Editing a nanobody against an NRDE family protein

Target, an NRDE family protein from Pseudomonadota: MCIAAIAWQLFADKPLVLLSNRDELFARPTAALQHWRSGTVAGQDLRSGGTWLGVRQVTQSSGQTDTRWAIVLNFRDAAQTTPPNPTSRGQLVTEFLHSTLSPLAFARGLALADYDGFNLVLGTRKQAVMLNNRGYGIEVLPAGLYVLSNGQPNAPWFKCERLRGRVRQEVLPLIAEQQNWQDAAWAVLHDDVCAPCDDLPKTGVKPVIEAALSSIFIPKARATAVLGDAYGTRVSNILTLSSMGFEFAERHTTEGSIRRITG

Starting nanobody, numbered sequentially rather than by an antibody scheme: EVQLVESGGGLVQPGGSLRLSCAASGFTFDAFAMSWVRQAPGKGLEWIGRIRFNGNTNYNPSLKSLVTISRDNSKNTLYLQMNSLRAEDTATYYCATNLELNSDSNDYAYWGQGTTVTVSS

Computed backbone of the complex, before any changes:
Amino acid sequence: MCIAAIAWQLFADKPLVLLSNRDELFARPTAALQHWRSGTVAGQDLRSGGTWLGVRQVTQSSGQTDTRWAIVLNFRDAAQTTPPNPTSRGQLVTEFLHSTLSPLAFARGLALADYDGFNLVLGTRKQAVMLNNRGYGIEVLPAGLYVLSNGQPNAPWFKCERLRGRVRQEVLPLIAEQQNWQDAAWAVLHDDVCAPCDDLPKTGVKPVIEAALSSIFIPKARATAVLGDAYGTRVSNILTLSSMGFEFAERHTTEGSIRRITG
Amino acid sequence: EVQLVESGGGLVQPGGSLRLSCAASGFTFDAFAMSWVRQAPGKGLEWIGRIRFNGNTNYNPSLKSLVTISRDNSKNTLYLQMNSLRAEDTATYYCATNLELNSDSNDYAYWGQGTTVTVSS
């Protein structure tokens, strides 16, 4: 499961500020944030070979940069229909990063029925497109703050509304004032407040599991207590674009260390 | 430790029926979707179907009329009923799960050892 906040074109010097958590089984093999041989910058899901969040920057001979970014989240609902041989959602990010198509043209060309349920955001410095394969359609994003998780992009899940409010109140003002904002962003991504029992989504799992997954940050001990396996927020990310490049930061929950790559 | 143990395989004549079982332990069985997958000798993996905690099923369209997946959450057991078996149904049959919450349908986190079904006169 995942949650993301996307501040899109709210700041002239930072066309993108993206904050996210990736929730997963701790046993699922993952490589840390790194440069791939292909030119992708991402952590890697070693089981699928793809990623959940990545950036790719190509500097042309003219000195101009072409920067592409994408994030994918699983879609979780009770009525989910799985194709017989689904294409891995982890390849959606890498395929876009290596495409020459605009975000909109790439989104329109996707064979949506080949995948399990997903939410996808595709971007450059100039355009961002949000879509899913569960009835949302394709939206070219105007400037704004977008928060999404594993339901419809506009679903008012407790953790989504809480993340939106805390980012708006505690993070965006610091960015606007050119102050140290990343400590506040990491603190918001570590928010483990659960939804009230009457404000749980219905995604096809037991209510006790919905409650355990209802926070921005999912502590390992809480999720493991209801699932019988080691699960929780494994990775927190901050990705920013500027006019000059990008900064991609990754915090691993178990190590607490932050890995950074700039381009 | 997550464990999945298939049973009920063996030799069956063409046109026969067989019911496979998968005993699950080490996780909250009734929280997760469970799948059946098979592999014929010398062939790739073929997905058979999936069943959610509440009994809702999805099947490979090419196998839908031939198989029925069920579960008994009180016994932590997954079942595969197969009817009108043919030689091409000879395979090793696996139960698998990726613990649904981070599902990539082709990428199961846990597998059983498999049970072999041979359809032969």

All structures and binding outcomes here come from computation, not from measurement.

1. Each candidate is made from the template, the best design so far, which is initially the starting nanobody. The first edit is Y110→I in the binder's CDR3 loop, where the tyrosine hydrogen-bonds to target D229. The binder bearing Y110→I is predicted to engage the target far less tightly than the template does. No reliable bound structure emerges, so new contacts cannot be assigned. Isoleucine has neither a hydroxyl nor a ring, and either loss may matter. Y110 stays.

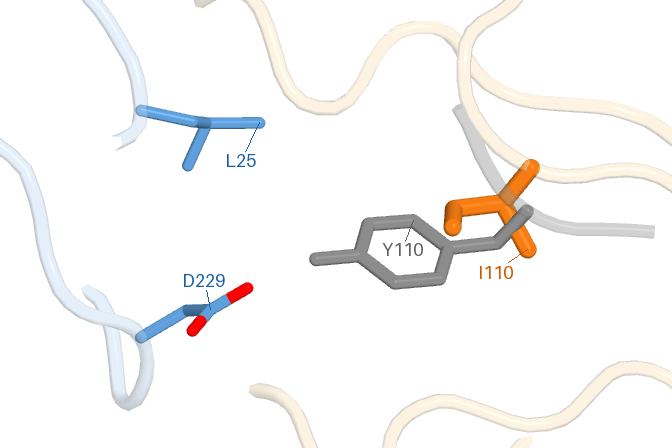
Y110→I beside target L25 and D229, with the old side chain in gray, the new one in orange and target residues in blue. These views use one predicted model apiece and draw its polar contacts as dashes; the text follows the consensus of the predictions, so the two can differ.

2. R52→M changes a CDR2 arginine that hydrogen-bonds to the backbone of target D77 and rests against target Q80. With this edit, predicted binding stays about where it was. The methionine makes no lasting contact, and binder L101 loses its packing with target L227 and Y231. The contacts do not explain why these losses cost so little. The template keeps R52.

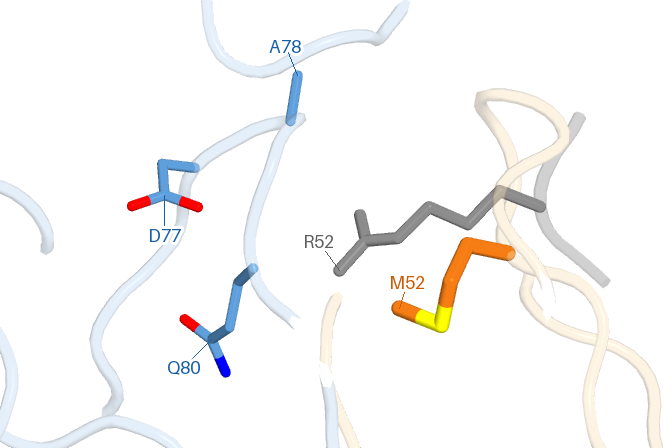
R52→M with target D77, A78 and Q80.

3. L99→A shortens a CDR3 leucine that lies against target L25 and D229. This variant's affinity is estimated to be close to that of the template. Alanine still reaches L25, while binder N102 gains hydrogen bonds with target N74, Y231 and the backbone of D23. These may offset the reduced packing. The edit is not carried forward.

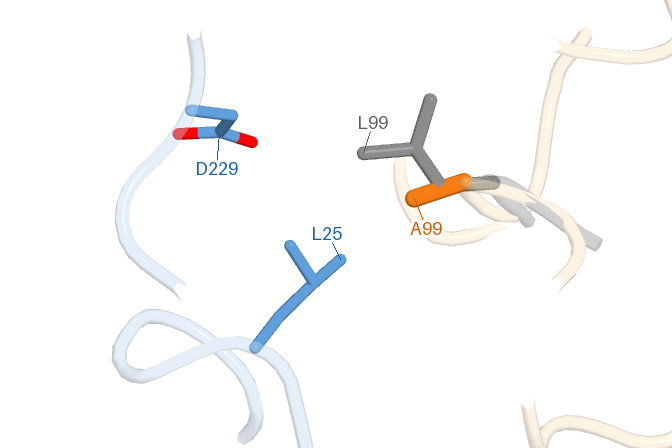
L99→A with target L25 and D229.

4. N102→G removes a CDR3 side chain at a position that only grazes target M1 and N74. In the prediction, the edit seems to help binding. The glycine backbone hydrogen-bonds to target N74 and R89, binder D104 forms a salt bridge with that same arginine, and binder L99 gains packing with target L227 and Y231, although binder L101 leaves L227. Glycine's small size and flexibility probably let the loop settle closer. This candidate becomes the template.

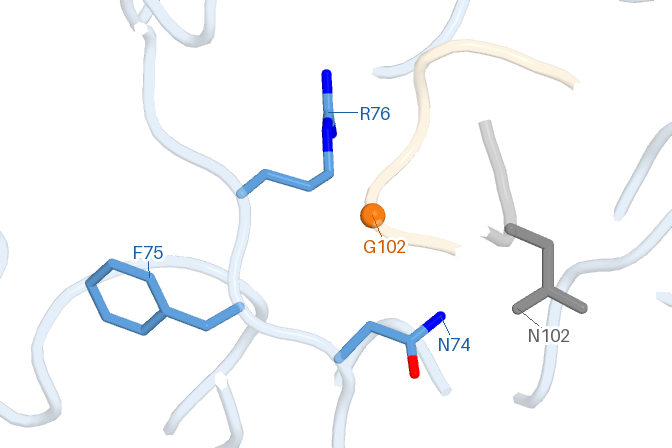
N102→G near target N74, F75 and R76, with the old binder laid onto the new pose.

5. F53→Y adds a hydroxyl to a CDR2 ring that sits against target V205 and K206. In this binder, F53→Y is predicted to boost binding. The tyrosine keeps the contact with K206, and the backbone of binder S103 gains a hydrogen bond to target R89. The hydroxyl has no evident partner, so the benefit may be indirect. Y53 joins G102 in the template.

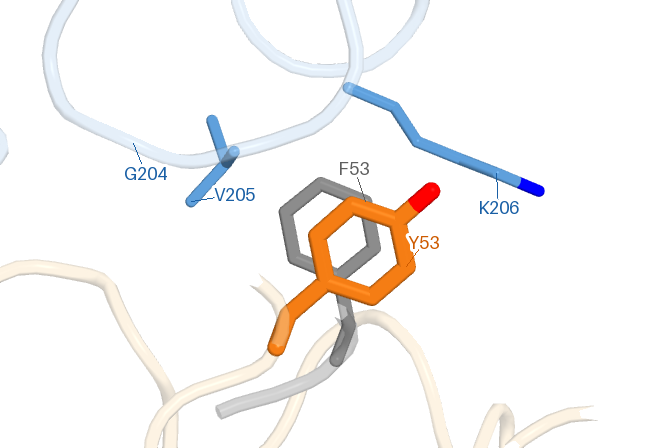
F53→Y with target G204, V205 and K206.

6. L101→Y replaces a CDR3 leucine nestled against target L213 and Y231. The binder bearing it is expected to hold the target much less tightly than the template does. The tyrosine lies instead against target R76, Q80 and V205, and binder N54, S103 and N106 lose hydrogen bonds to target A78, R89 and P86, respectively. The larger ring seems to fit poorly at the leucine's hydrophobic site, unsettling both CDR2 and CDR3. L101 is retained.

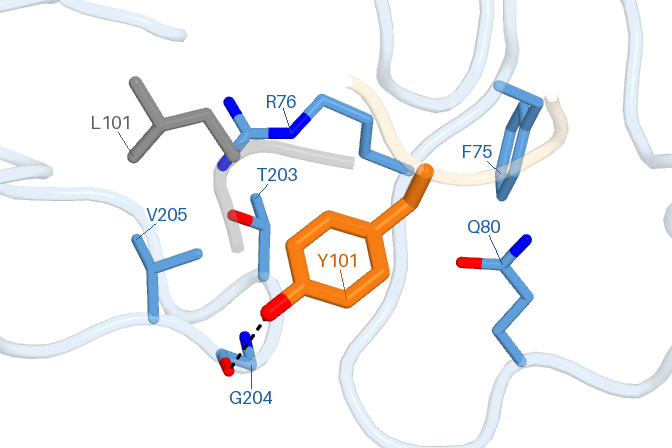
L101→Y near target R76, Q80 and V205, with the old binder laid onto the new pose.

7. R52→F replaces the CDR2 arginine, which in this template hydrogen-bonds to target Q80 and to the backbones of target D77, A78 and T203. When it comes to this edit, modelled binding gets far worse. Phenylalanine merely brushes target A78 and G204, and binder T28 and N54 lose hydrogen bonds too. The ring cannot donate hydrogen bonds to backbone carbonyls, which is the likely problem. Neither can methionine, but it was tried in a template where R52 was less extensively bonded. The arginine stays.

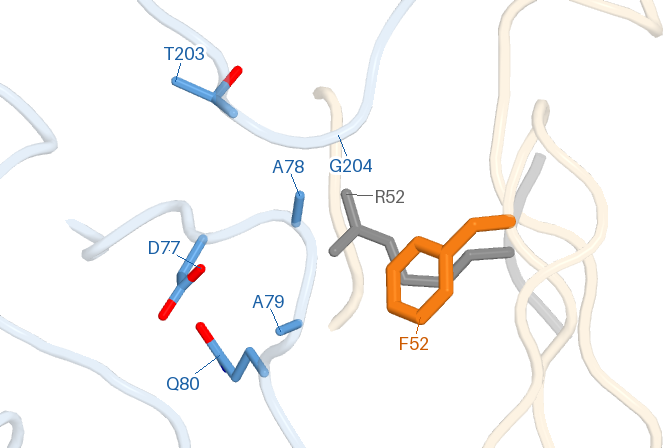
R52→F with target D77, A78, Q80, T203 and G204.

8. L101→Q puts a polar amide in place of the CDR3 leucine that contacts target L213 and Y231. The variant's affinity is estimated to be lower than the template's. Q101 hydrogen-bonds through its backbone to target R89 but gives up the leucine's packing, and binder R52 loses its bond to the backbone of target T203. New contacts from binder framework residues W47 and N60 to target P84 apparently cannot make up for leaving a hydrophobic patch. The template is unchanged.

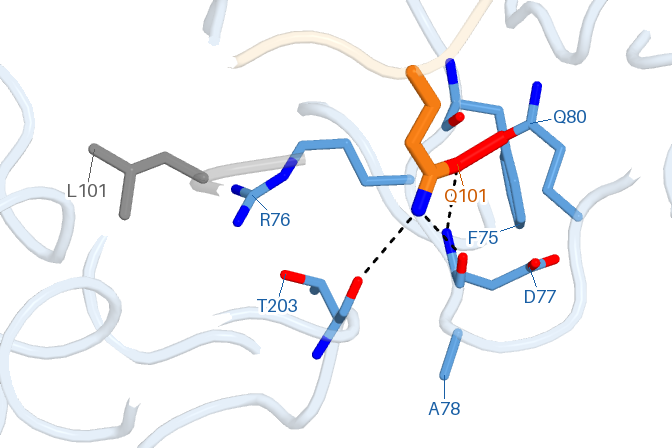
L101→Q near target R76, Q80 and T203, with the old binder laid onto the new pose.

9. N106→Q lengthens a CDR3 asparagine that rests on target P86 and hydrogen-bonds to its backbone. By computation, this edit appears to help binding. Glutamine still rests on P86 but bonds to the backbone of target P84. Elsewhere, binder N54 gains packing with target G204, and binder L101 with target L227. The extra methylene may let the amide reach a better-placed partner along this proline-rich loop. Q106 is carried forward.

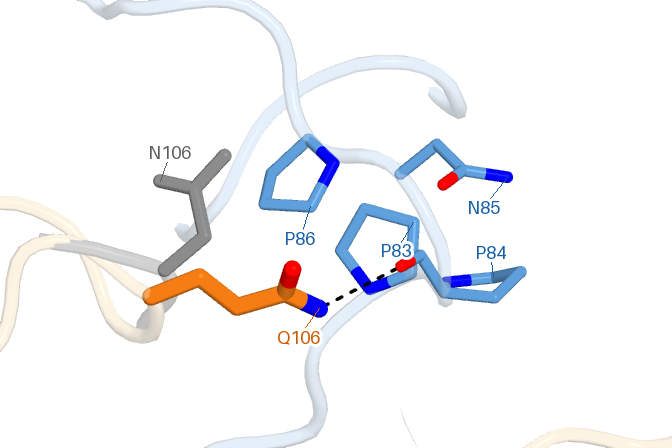
N106→Q with target P83, P84, N85 and P86.

10. L101→Y is now made in the template carrying Q106, where the leucine touches target L213 and L227 and shares a backbone hydrogen bond with target M1. In this binder, the edit greatly reduces predicted binding. The ring contacts target R76, V205, I209, L213, L227 and Y231, but the M1 bond is gone, and binder N54 loses its hold on target A78 and G204. Broader contact need not mean a better fit: the added bulk probably displaces other parts of the interface. Leucine remains.

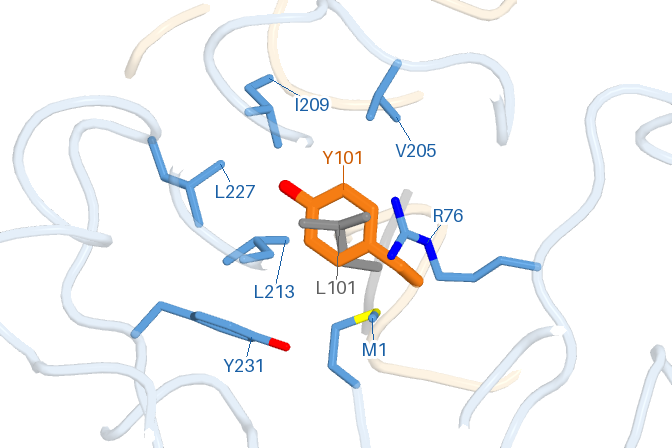
L101→Y with target M1, R76, V205, I209, L213, L227 and Y231.

11. R52→V puts a short, branched side chain in place of the CDR2 arginine bonded to target D77, A78, Q80 and T203. The binder bearing R52→V is computed to engage the target far more weakly than the template does. Its placement is too uncertain for contacts to be read. Valine presumably lacks both the reach and the hydrogen-bond donors on which this template depends. The edit is dropped.

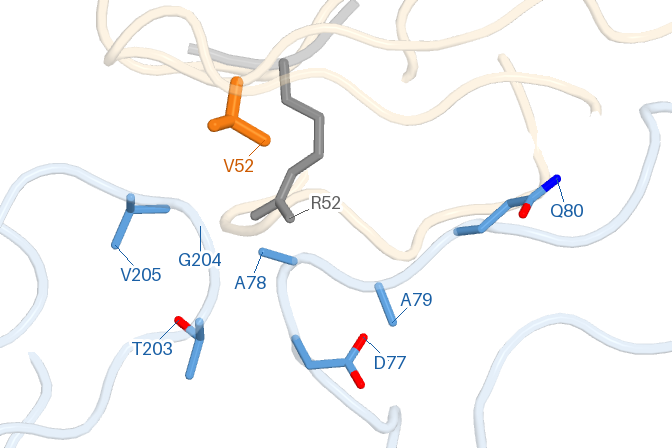
R52→V with target D77, A78, Q80 and T203.

12. G26→S adds a small polar side chain in CDR1, where the glycine only skims target G228. Here, predicted binding stays roughly where it was. Serine finds no stable partner, and binder T28 loses a hydrogen bond to the backbone of G228. The position seems too peripheral for so small a change to matter, and the template keeps G26.

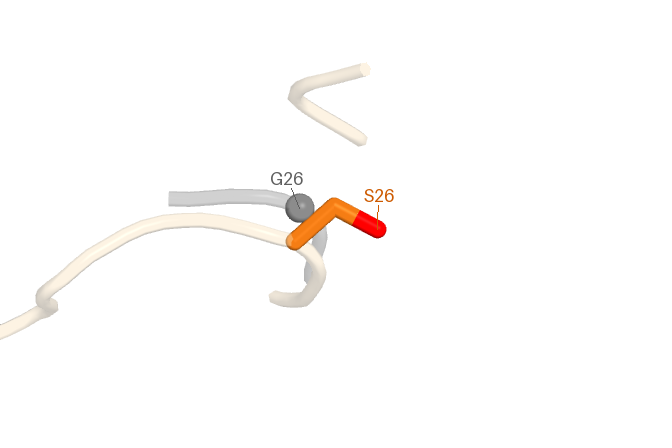
G26→S, with no target residue close enough to be drawn.

13. Y108→R replaces a CDR3 tyrosine whose backbone hydrogen-bonds to target R47. This variant's affinity is estimated to be far below that of the template. The complex cannot be modelled with confidence, so any explanation is tentative. A positive charge may be unwelcome near target R47 and R28, or the tyrosine ring may support the shape of CDR3. Y108 is kept.

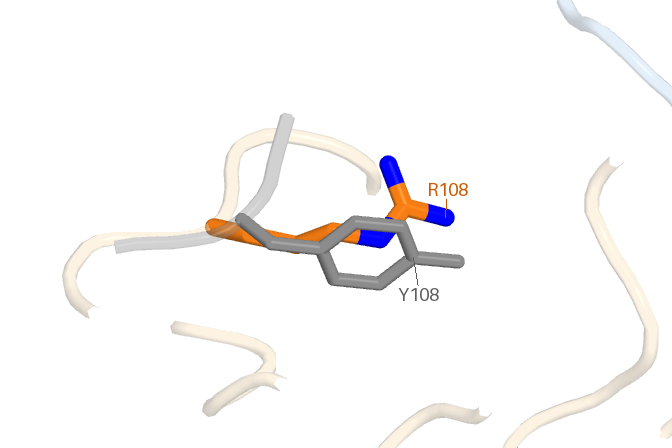
Y108→R, with no target residue close enough to be drawn.

14. F32→Y adds a hydroxyl to a CDR1 ring in marginal contact with target L227 and D229. The prediction suggests that this edit helps binding. Y32 hydrogen-bonds to D229, binder S103 gains a hydrogen bond to target E24, and binder D104 forms a salt bridge with target R28, while binder T28 and L99 give up some contacts. The likely gain is that a hydroxyl donor now meets a carboxylate the ring already approached. This candidate becomes the template.

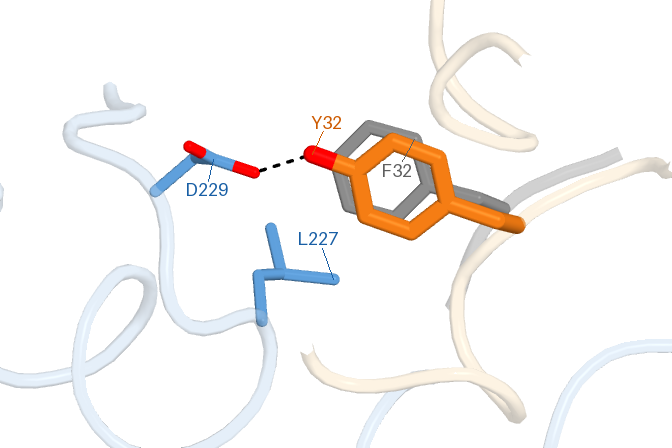
F32→Y with target L227 and D229.

15. Y53→Q exchanges the CDR2 ring lying against target V205 and K206 for a flexible amide. In this binder, Y53→Q is predicted to reduce binding sharply. Glutamine scarcely reaches target G204 and V205, and the nanobody shifts on the target. Binder Y32 loses its bond to target D229, and binder R52 its bond to the backbone of target A78. Since phenylalanine and tyrosine both pack here, an aromatic face probably helps hold the binder in position. Y53 stays.

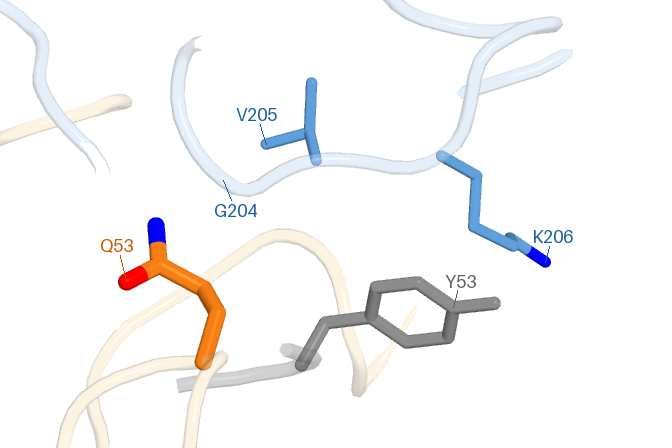
Y53→Q with target G204, V205 and K206.

16. N56→G removes a CDR2 side chain that hydrogen-bonds to the backbone of target A78. The binder bearing N56→G is predicted to engage the target less tightly than the template does. Glycine makes no persistent contact, so the missing hydrogen bond is the simplest explanation. Unlike binder N102, this asparagine has a defined partner in its template, and nothing takes over its role. N56 is retained.

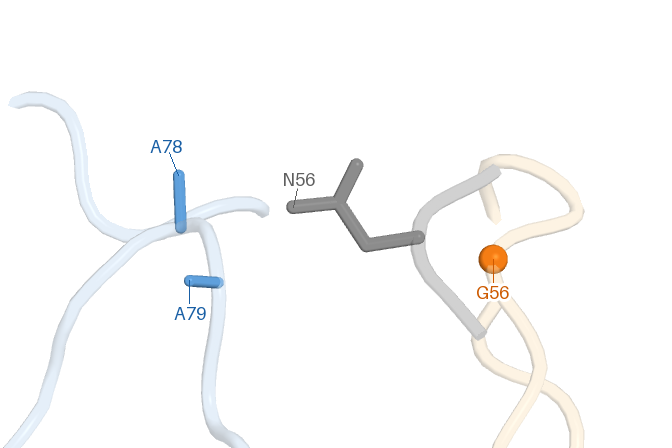
N56→G with target A78 and A79.

The best design overall is candidate 14, which carries F32→Y, F53→Y, N102→G and N106→Q. It is predicted to bind far better than the starting nanobody, and its interface is modelled with confidence.

Final sequence: EVQLVESGGGLVQPGGSLRLSCAASGFTFDAYAMSWVRQAPGKGLEWIGRIRYNGNTNYNPSLKSLVTISRDNSKNTLYLQMNSLRAEDTATYYCATNLELGSDSQDYAYWGQGTTVTVSS

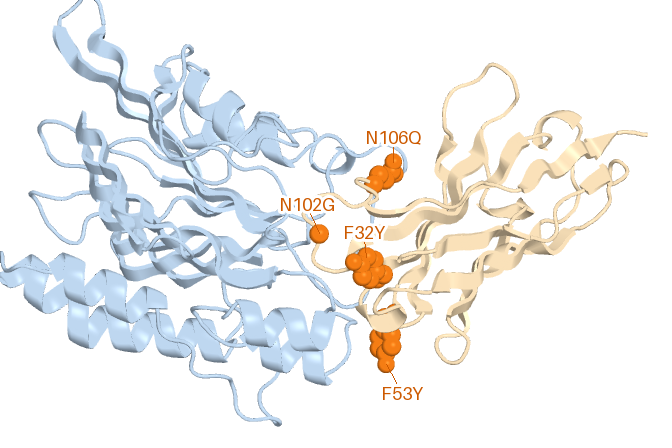
The whole final complex, with the target in pale blue, the binder in pale orange and the side chains that differ from the start as orange spheres.

For this target, the predictions favor a compact hydrophobic contact surrounded by well-placed polar groups. In CDR3, they favor leucine at binder position 101, against target L213, L227 and Y231, and glycine at 102, probably for the loop shape it permits. Glutamine at 106 reaches the backbone of target P84. The acidic binder residues D104 and D107 pair with target R28, and D107 also with target R47, although no candidate tests them directly.

In CDR2, the predictions favor hydrogen-bond donors facing the target's loop backbone: binder R52 for target D77, A78 and T203, and binder N56 for A78. Binder position 53 does best with an aromatic ring, preferably tyrosine, against target V205 and K206. In CDR1, tyrosine at 32 supplies a donor for target D229.

Binder positions 26 and 99 tolerate the small residues tried, without predicted gain. The predictions argue against tyrosine or glutamine at 101, phenylalanine or valine at 52, loss of the ring at 53 or the amide at 56, arginine in place of Y108, and isoleucine in place of Y110.